Scientist: The target is a SprT-like domain-containing protein from Archaea, or possibly one domain of it. The site spans helices, loops and a short stretch of strand.

The target sequence is: MVILLKLLIKSVLNKGRKEWPTVSTRSGIEYFLSRLSCRYQIGPISVSIRSKIWIREWTNNPKAIACAWREDREMFAAFADSLVTPLHPKCLFLRSWKERNFLRAIIHEFVHLYLRTKHPHIVESHSPEFIAMELDLAREYGIFI

The starting design, an 88-residue minibinder, is: MSEKAKEVKETIKKIKDEFLKLFSKKDATKEDANALKEKIKEAIKNLKEWLEKNPDSEDKELVEINIFFLEWLIMAIEEKFDGDFLFN

The two are predicted to dock like this:
């Protein structure tokens, strides 16, 4: 049992390291989100890198540095230029807080688009369902155990 | 599994259960949120102190990842009860 648990923990950590792309540009983020979109069977997501000021005005949220929305059956995500960080290909536990927060931001916005597309009856933006899925994806991609 | 790893997993499980309960509770207050945040901050403090005393431990990576998880939970609590989300 202990040996199997140890192997499972290592497998999860290695999976996270192997599956996280080097995301340093809009194209890299689009690639990662396209893999999630394909896996969860929602349409393509258009990505932009914007200033914090633009995002905060767009969302009417004075603290926002990422957001997602739908418009005319298309899906969009925007990330602040100050948030965007090259994702290191090394193991997750060597990544900086900024890299981990950027990975969290990508997953967070994807979960919004997924739930709004597949479960529009869930009206609360950060519902218990949202939090559960966000945590599940974070664990799967090796952000935590 | 080491004794430290078992201790950390038990702490994380308890806090995660309290977190999910807080987020599911219709009548949760800011005082409920603050109480859980302080519990999480104390856990983070204890884990960071352990890391300073045990820099060569095989459990270092496990503890570091779980500190990140606990900091994530604090951010999520602040976002829910203060109404301003860092990731909108």
């Amino acid at each position: 049992m202990v040996i199997l648990l140890k192997l499972l923990i290592k497998s999860v950590l290695n999976k996270g390291r192997k599956e996280w792309p080097t995301v340093s540009t809009r194209s890299g983020i689009e690639y990662f989100l396209s893999r999630l979109s394909c896996r969860y069977q929602i349409g393509p997501i258009s990505v932009s890198i914007r200033s914090k000021i633009w995002i905060r005005e767009w969302t009417n949220n004075p603290k926002a540095i990422a957001c997602a929305w739908r418009e005319d059956r298309e899906m969009f995500a925007a990330f602040a230029d100050s948030l965007v960080t090259p994702l290191h290909p090394k193991c997750l536990f060597l990544r900086s807080w900024k890299e981990r927060n950027f990975l969290r931001a990508i997953i967070h916005e994807f979960v919004h688009l997924y739930l709004r597309t597949k479960h529009p009856h869930i009206v609360e933006s950060h519902s218990p369902e949202f939090i559960a899925m966000e945590l599940d994806l974070a664990r799967e991609y090796g952000i935590f155990i | 599994m080491s004794e430290k790893a078992k201790e950390v997993k038990e702490t994380i499980k308890k806090i995660k259960d309290e977190f999910l309960k807080l987020f599911s509770k219709k009548d949760a207050t800011k005082e409920d949120a603050n109480a859980l945040k302080e519990k999480i901050k104390e856990a983070i403090k204890n884990l960071k102190e352990w890391l300073e005393k045990n820099p060569d431990s095989e459990d270092k990576e496990l503890v570091e990842i779980n500190i990140f998880f606990l900091e994530w939970l604090i951010m999520a609590i602040e976002e829910k009860f203060d109404g301003d989300f860092l990731f909108n």

Colleague: All the structures and changes in binding are computed, and none is confirmed by measurement. Each trial mutates the best binder so far, which we call the reference.

Scientist: What does Phe85→Tyr do, in the binder's C-terminal loop?

Colleague: It is predicted to improve binding, and it becomes the reference. Either residue rests against target His126 and hydrogen-bonds through its backbone to target Asn61. No new contact for the added hydroxyl explains the gain.

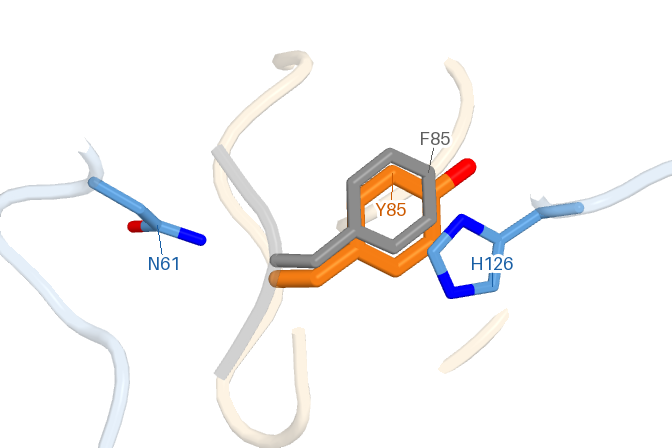
Phe85→Tyr is shown with the old side chain in gray, the new one in orange, and target Asn61 and His126 in blue. Each close-up shows one of several predicted models, with close polar atoms joined by dashes; some don't hold up in repeat predictions, and the text doesn't count them.

Scientist: And Lys80→Asn, in helix 3?

Colleague: Predicted binding is far weaker, so Lys80 stays. The lysine only grazes target Glu124 in the reference, yet the variant cannot be placed on the target with confidence. Losing the positive charge may matter, but so faint a contact hardly accounts for the drop.

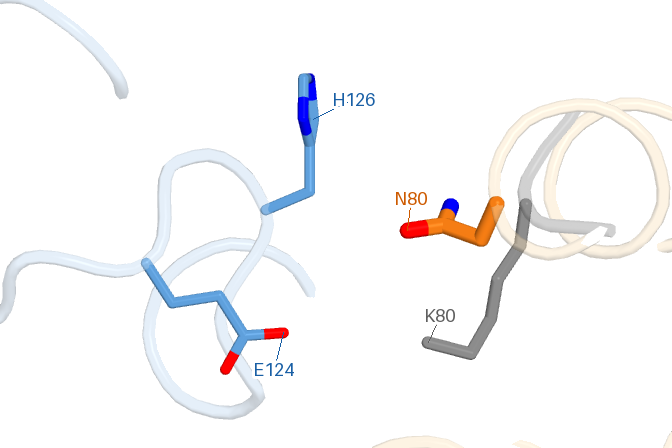
Lys80→Asn is shown with target Glu124 and His126.

Scientist: How about Trp72→Phe with Glu79→Ser, in the same helix?

Colleague: The pair is predicted to be severely damaging and is dropped. Trp72 lies against target Arg104, Glu134, Ala138 and Ile143, while Glu79 forms a salt bridge with that same arginine. No reliable complex emerges for the variant. The smaller ring, the lost charge or both could be responsible.

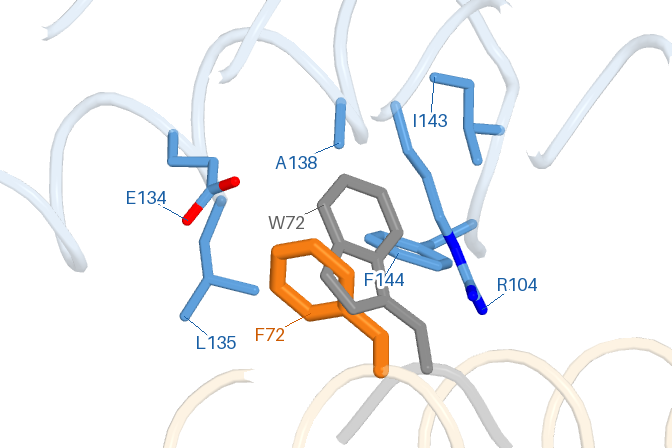
Trp72→Phe appears among target Arg104, Glu134, Leu135, Ala138, Ile143 and Phe144.

Scientist: What comes of Phe23→Trp, in helix 1?

Colleague: That design is more likely to bind, by the model, and takes over as the reference. Tryptophan keeps phenylalanine's contact with target Ile131 and adds a hydrogen bond to the backbone of target His126. Its ring NH is a donor that phenylalanine lacks, which plausibly outweighs a lost contact between binder Met75 and target Arg104.

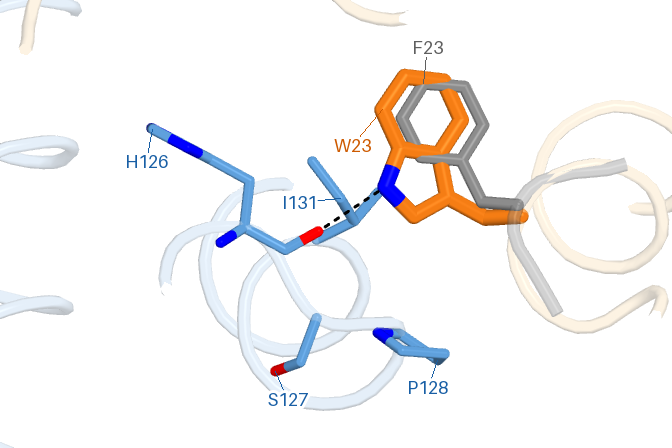
Phe23→Trp is drawn beside target His126, Ser127, Pro128 and Ile131.

Scientist: Suppose Phe19→Tyr in helix 1, Phe69→Tyr in helix 3 and Phe87→Gln in the terminal loop come together?

Colleague: They are predicted to impair binding greatly, and none is kept. In the reference, Phe19 touches target Ile131 and Leu135, Phe69 touches target Leu135 and Phe144, and Phe87 nestles among target Ile65, Asn101, Arg104, Ala105 and His108. The variant's placement is uncertain. Burying polar groups on largely hydrophobic surfaces may be costly, though no single mutation can be blamed.

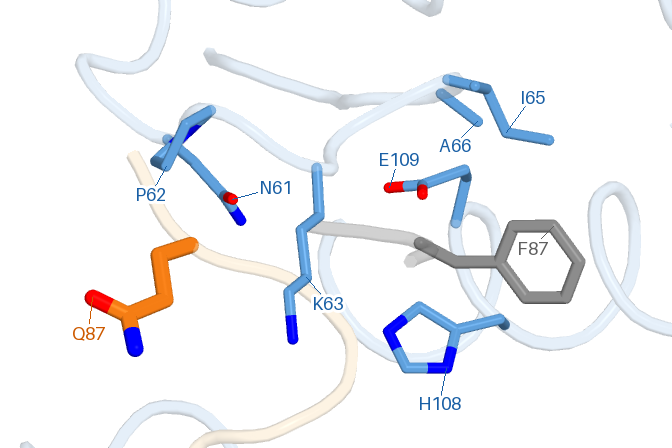
Phe87→Gln, with the variant overlaid on the earlier design's position, is shown near target residues including Ile65 and His108.

Scientist: What about Ile65→Ala in the binder's helix 3, with Asp84→Asn in its terminal loop?

Colleague: Predicted binding is stronger, and both enter the reference. Binder Ile65 leans on target Phe144, whereas alanine only brushes it and target Arg100 and Ile143. Asn84 keeps the aspartate's contacts with target Pro62 and Lys63 and adds target Asn61. Elsewhere, binder Trp23 reaches target Pro128, and binder Phe87 leaves target Asn101. The neutral amide may fit this target loop better, but its effect is not isolated.

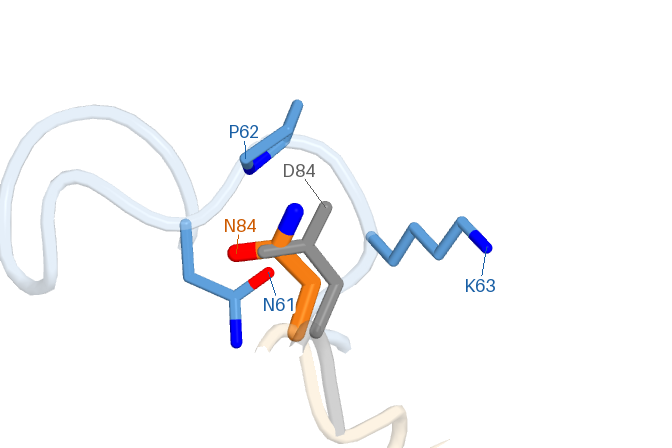
Asp84→Asn is shown next to target Asn61, Pro62 and Lys63.

Scientist: How do Ala65→Ile, Phe68→Asp and Ala76→Lys fare, all in helix 3?

Colleague: Together they are predicted to be beneficial, and this becomes the reference. The restored isoleucine meets target Ile145. Position 68 trades aromatic contacts with target Trp97, Arg100, Asn101 and Ile143 for a salt bridge to that arginine. Lys76 pairs with target Glu134, where alanine has no steady partner. Binder Lys16 gains target Phe144 but loses its salt bridge to target Asp136, and binder Trp23 leaves target Pro128. Matching charges is a plausible reason for the gain, though the credit belongs to the group.

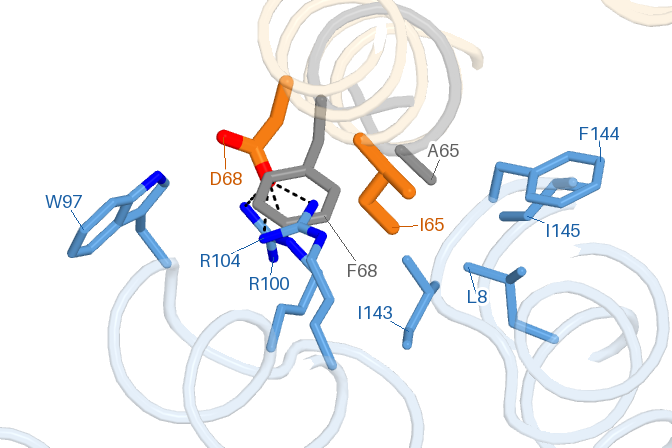
Phe68→Asp and Ala65→Ile appear with target residues including Trp97, Arg100, Ile143, Phe144 and Ile145.

Scientist: And Lys9→Val in helix 1, with Asn66→Ala and Asp82→Ser in helix 3?

Colleague: This variant is less likely to bind, by the model, so the reference stands. Valine removes a like charge near target Arg139, but Ala66 cannot keep the hydrogen bond to the backbone of target Ile145, and Ser82 gives up the salt bridge to target Lys63. Binder Lys16 now approaches target Arg139, and helix 1 loses contacts with target Phe144 and Ile131. These costs seem to outweigh new hydrogen bonds from binder Lys76 and Asn88 to target His108 and Glu109.

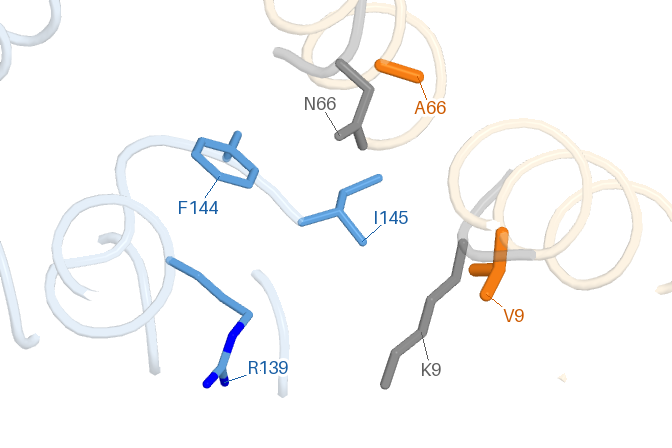
Lys9→Val and Asn66→Ala are drawn with target Arg139, Phe144 and Ile145.

Scientist: What does Leu62→Met do in helix 3?

Colleague: It is predicted to be neutral, and leucine stays. Both side chains touch target Ile145, which suggests that either hydrophobic shape serves. Binder Leu86 picks up a contact with target Trp97, to no evident benefit.

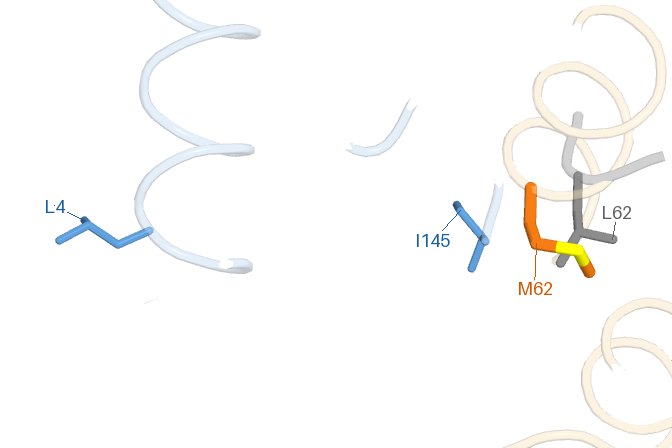
Leu62→Met is shown with target Leu4 and Ile145.

Scientist: How about Phe69→Met in helix 3 with Tyr85→Leu in the terminal loop?

Colleague: The combination is predicted to be strongly deleterious and is set aside. Met69 still meets target Leu135 and Phe144, and Leu85 still meets target Asn61 and His126. However, binder Ile12 and Lys16 lose target Phe144, and binder Leu20 loses target Ile131. One or both aromatic rings may help seat the binder so that helix 1 reaches the target.

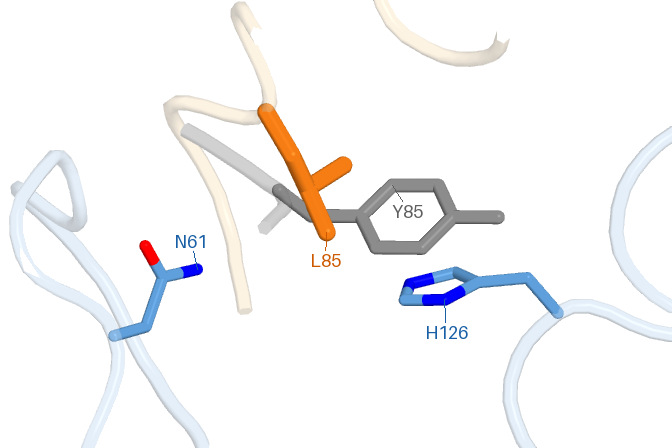
Tyr85→Leu appears beside target Asn61 and His126.

Scientist: And Tyr85→Trp on its own?

Colleague: Predicted binding is about the same, so Tyr85 remains. Tryptophan preserves the backbone hydrogen bond to target Asn61 and the contact with target His126, although binder Asp82 loses its salt bridge to target Lys63. There appears to be room for a larger ring, but no reward.

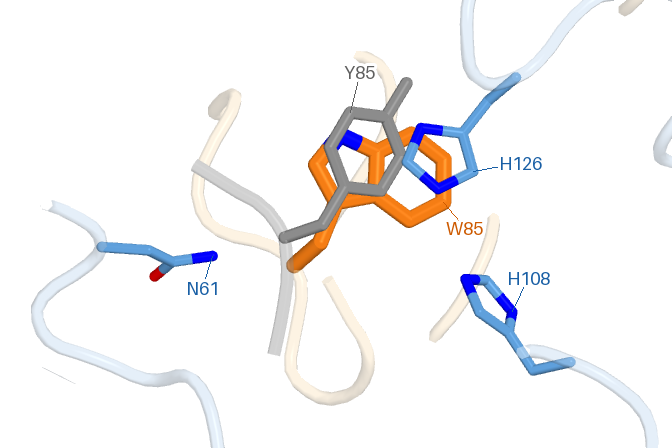
Tyr85→Trp is drawn with target Asn61 and His126.

Scientist: What happens with Asn88→Ser, at the binder's C-terminus?

Colleague: It is predicted to be tolerated, without displacing the reference. Both residues touch target Thr59 and Cys67 and make backbone hydrogen bonds to target Ala66 and His112. Serine loses the hydrogen bond to target Asn61 and gains one from its backbone to target Glu109. Much of this position's grip probably comes from the main chain.

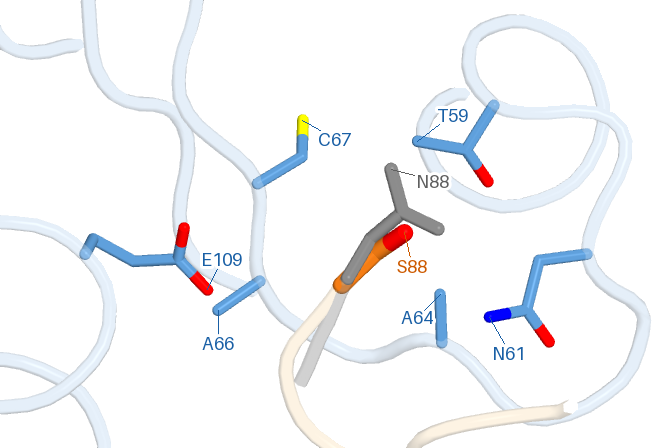
Asn88→Ser is shown among target Thr59, Asn61, Ala64, Ala66, Cys67 and Glu109.

Scientist: How does Lys9→Gln fare in helix 1?

Colleague: Predicted binding hardly changes, and the mutation is not adopted. Glutamine removes the positive charge near target Arg139 and touches target Ile145. That suggests the apparent repulsion costs little.

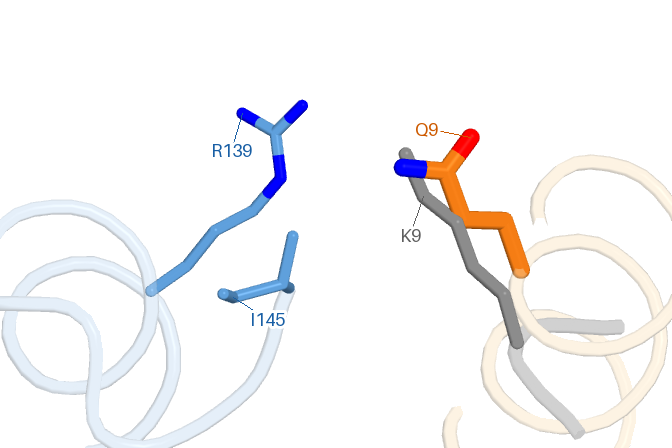
Lys9→Gln appears with target Arg139 and Ile145.

Scientist: What about Asp68→Trp, in helix 3?

Colleague: The design is far less likely to bind, by the model, so Asp68 stays. The salt bridge to target Arg100 gives way to ring contacts with target Arg100, Arg104 and Ile143, while helix 1 loses contacts with target Phe144 and Ile131. A small acid seems to suit this basic patch, and a bulky ring may shift the binder.

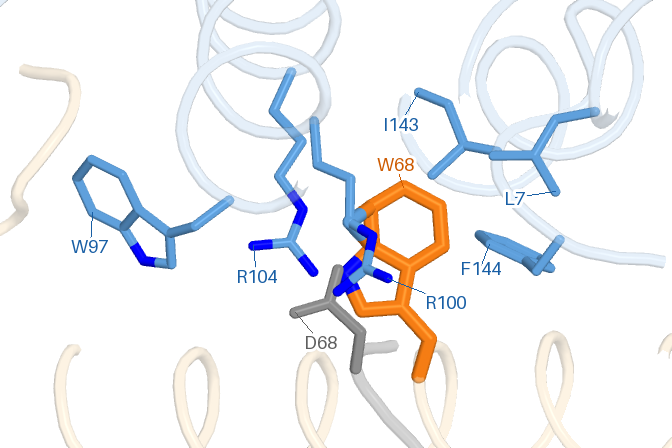
Asp68→Trp is drawn near target residues including Trp97, Arg100, Arg104 and Ile143.

Scientist: And Glu58→Ser, in the loop before helix 3?

Colleague: It is predicted to be neutral, leaving the reference as it is. Neither residue makes a lasting contact with the target.

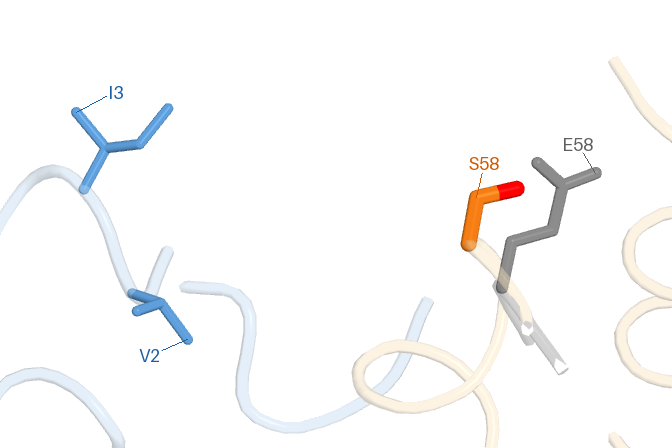
Glu58→Ser is shown with target Val2 and Ile3.

Scientist: What comes of Leu20→Trp, in helix 1?

Colleague: Predicted binding is much weaker, and Leu20 is retained. Leucine fits against target Ile131, Ala132 and Leu135, whereas tryptophan meets target Pro128 and Ala132. Binder Lys16 also loses target Leu135 and ends up near the like-charged target Arg139. The ring is probably too large for the space leucine fills.

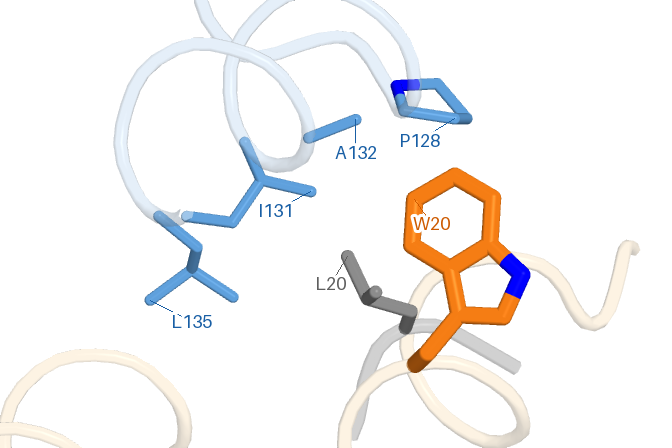
Leu20→Trp appears beside target Pro128, Ile131, Ala132 and Leu135.

Scientist: How about the loop mutation Glu58→Gln?

Colleague: It is predicted to be tolerated but is not carried forward. Like glutamate and serine, glutamine finds no steady target partner, so charge here seems unimportant.

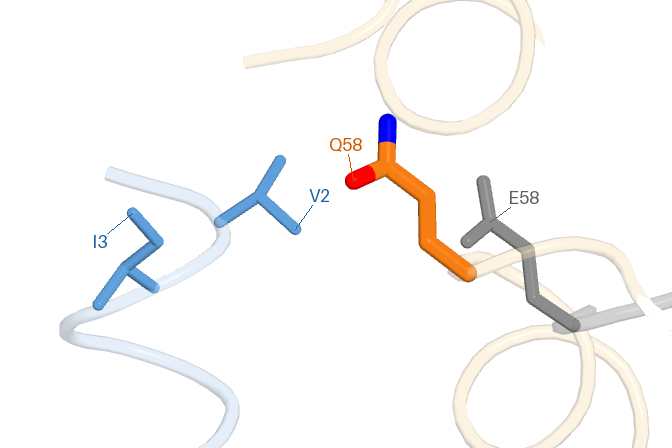
Glu58→Gln is drawn with target Val2 and Ile3.

Scientist: And Lys76→Gln, in helix 3?

Colleague: It is predicted to impair binding, so Lys76 stays. The salt bridge to target Glu134 disappears, and glutamine only skims that residue and target Ile131. Because this mutation comes alone, it supports the inference that the charge pair contributes.

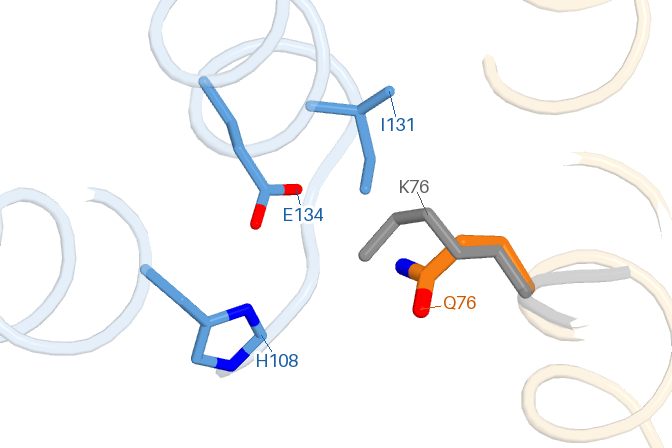
Lys76→Gln is shown near target His108, Ile131 and Glu134.

Scientist: Which design is best overall?

Colleague: The one carrying Phe23→Trp, Phe68→Asp, Ala76→Lys, Asp84→Asn and Phe85→Tyr, with binder position 65 back at isoleucine. Its predicted binding is far stronger than the starting design's, and its interface is modelled with confidence.

Its sequence is: MSEKAKEVKETIKKIKDEFLKLWSKKDATKEDANALKEKIKEAIKNLKEWLEKNPDSEDKELVEINIDFLEWLIMKIEEKFDGNYLFN

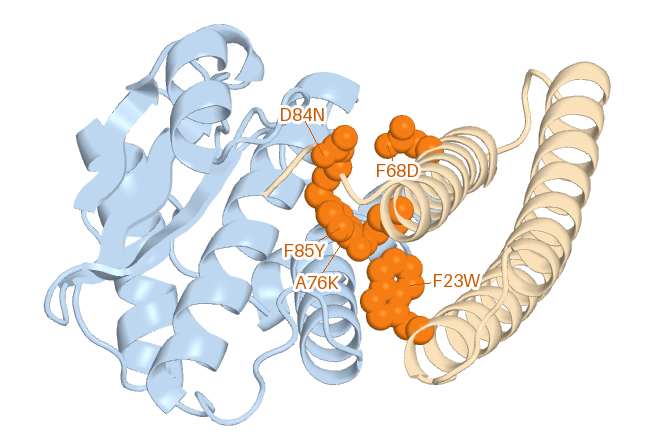
The whole final complex shows the target in pale blue and the binder in pale orange, with side chains that differ from the start as orange spheres.

Scientist: So what does this target want from a binder?

Colleague: The predictions favor a hydrophobic face over target Ile131, Leu135 and Ile143 through Ile145. On the binder, that means aromatic rings at 19, 69 and 72, though these are only changed alongside other positions, and medium-sized nonpolar side chains at 20, 62 and 65. Tryptophan at 23 adds a hydrogen bond to the target backbone.

Around that face they favor complementary charges: an acid at binder position 68 for target Arg100, and lysine at 76 for target Glu134. The binder's terminal loop makes backbone hydrogen bonds from positions 85 through 88, and does well with asparagine at 84, tyrosine or tryptophan at 85, and phenylalanine at 87. Binder positions 9, 58, 62 and 88 allow some variation.

The predictions argue against tryptophan at 20 or 68, asparagine at 80, making several interface rings smaller or more polar at once, and probably stripping the polar contacts at 66 and 82.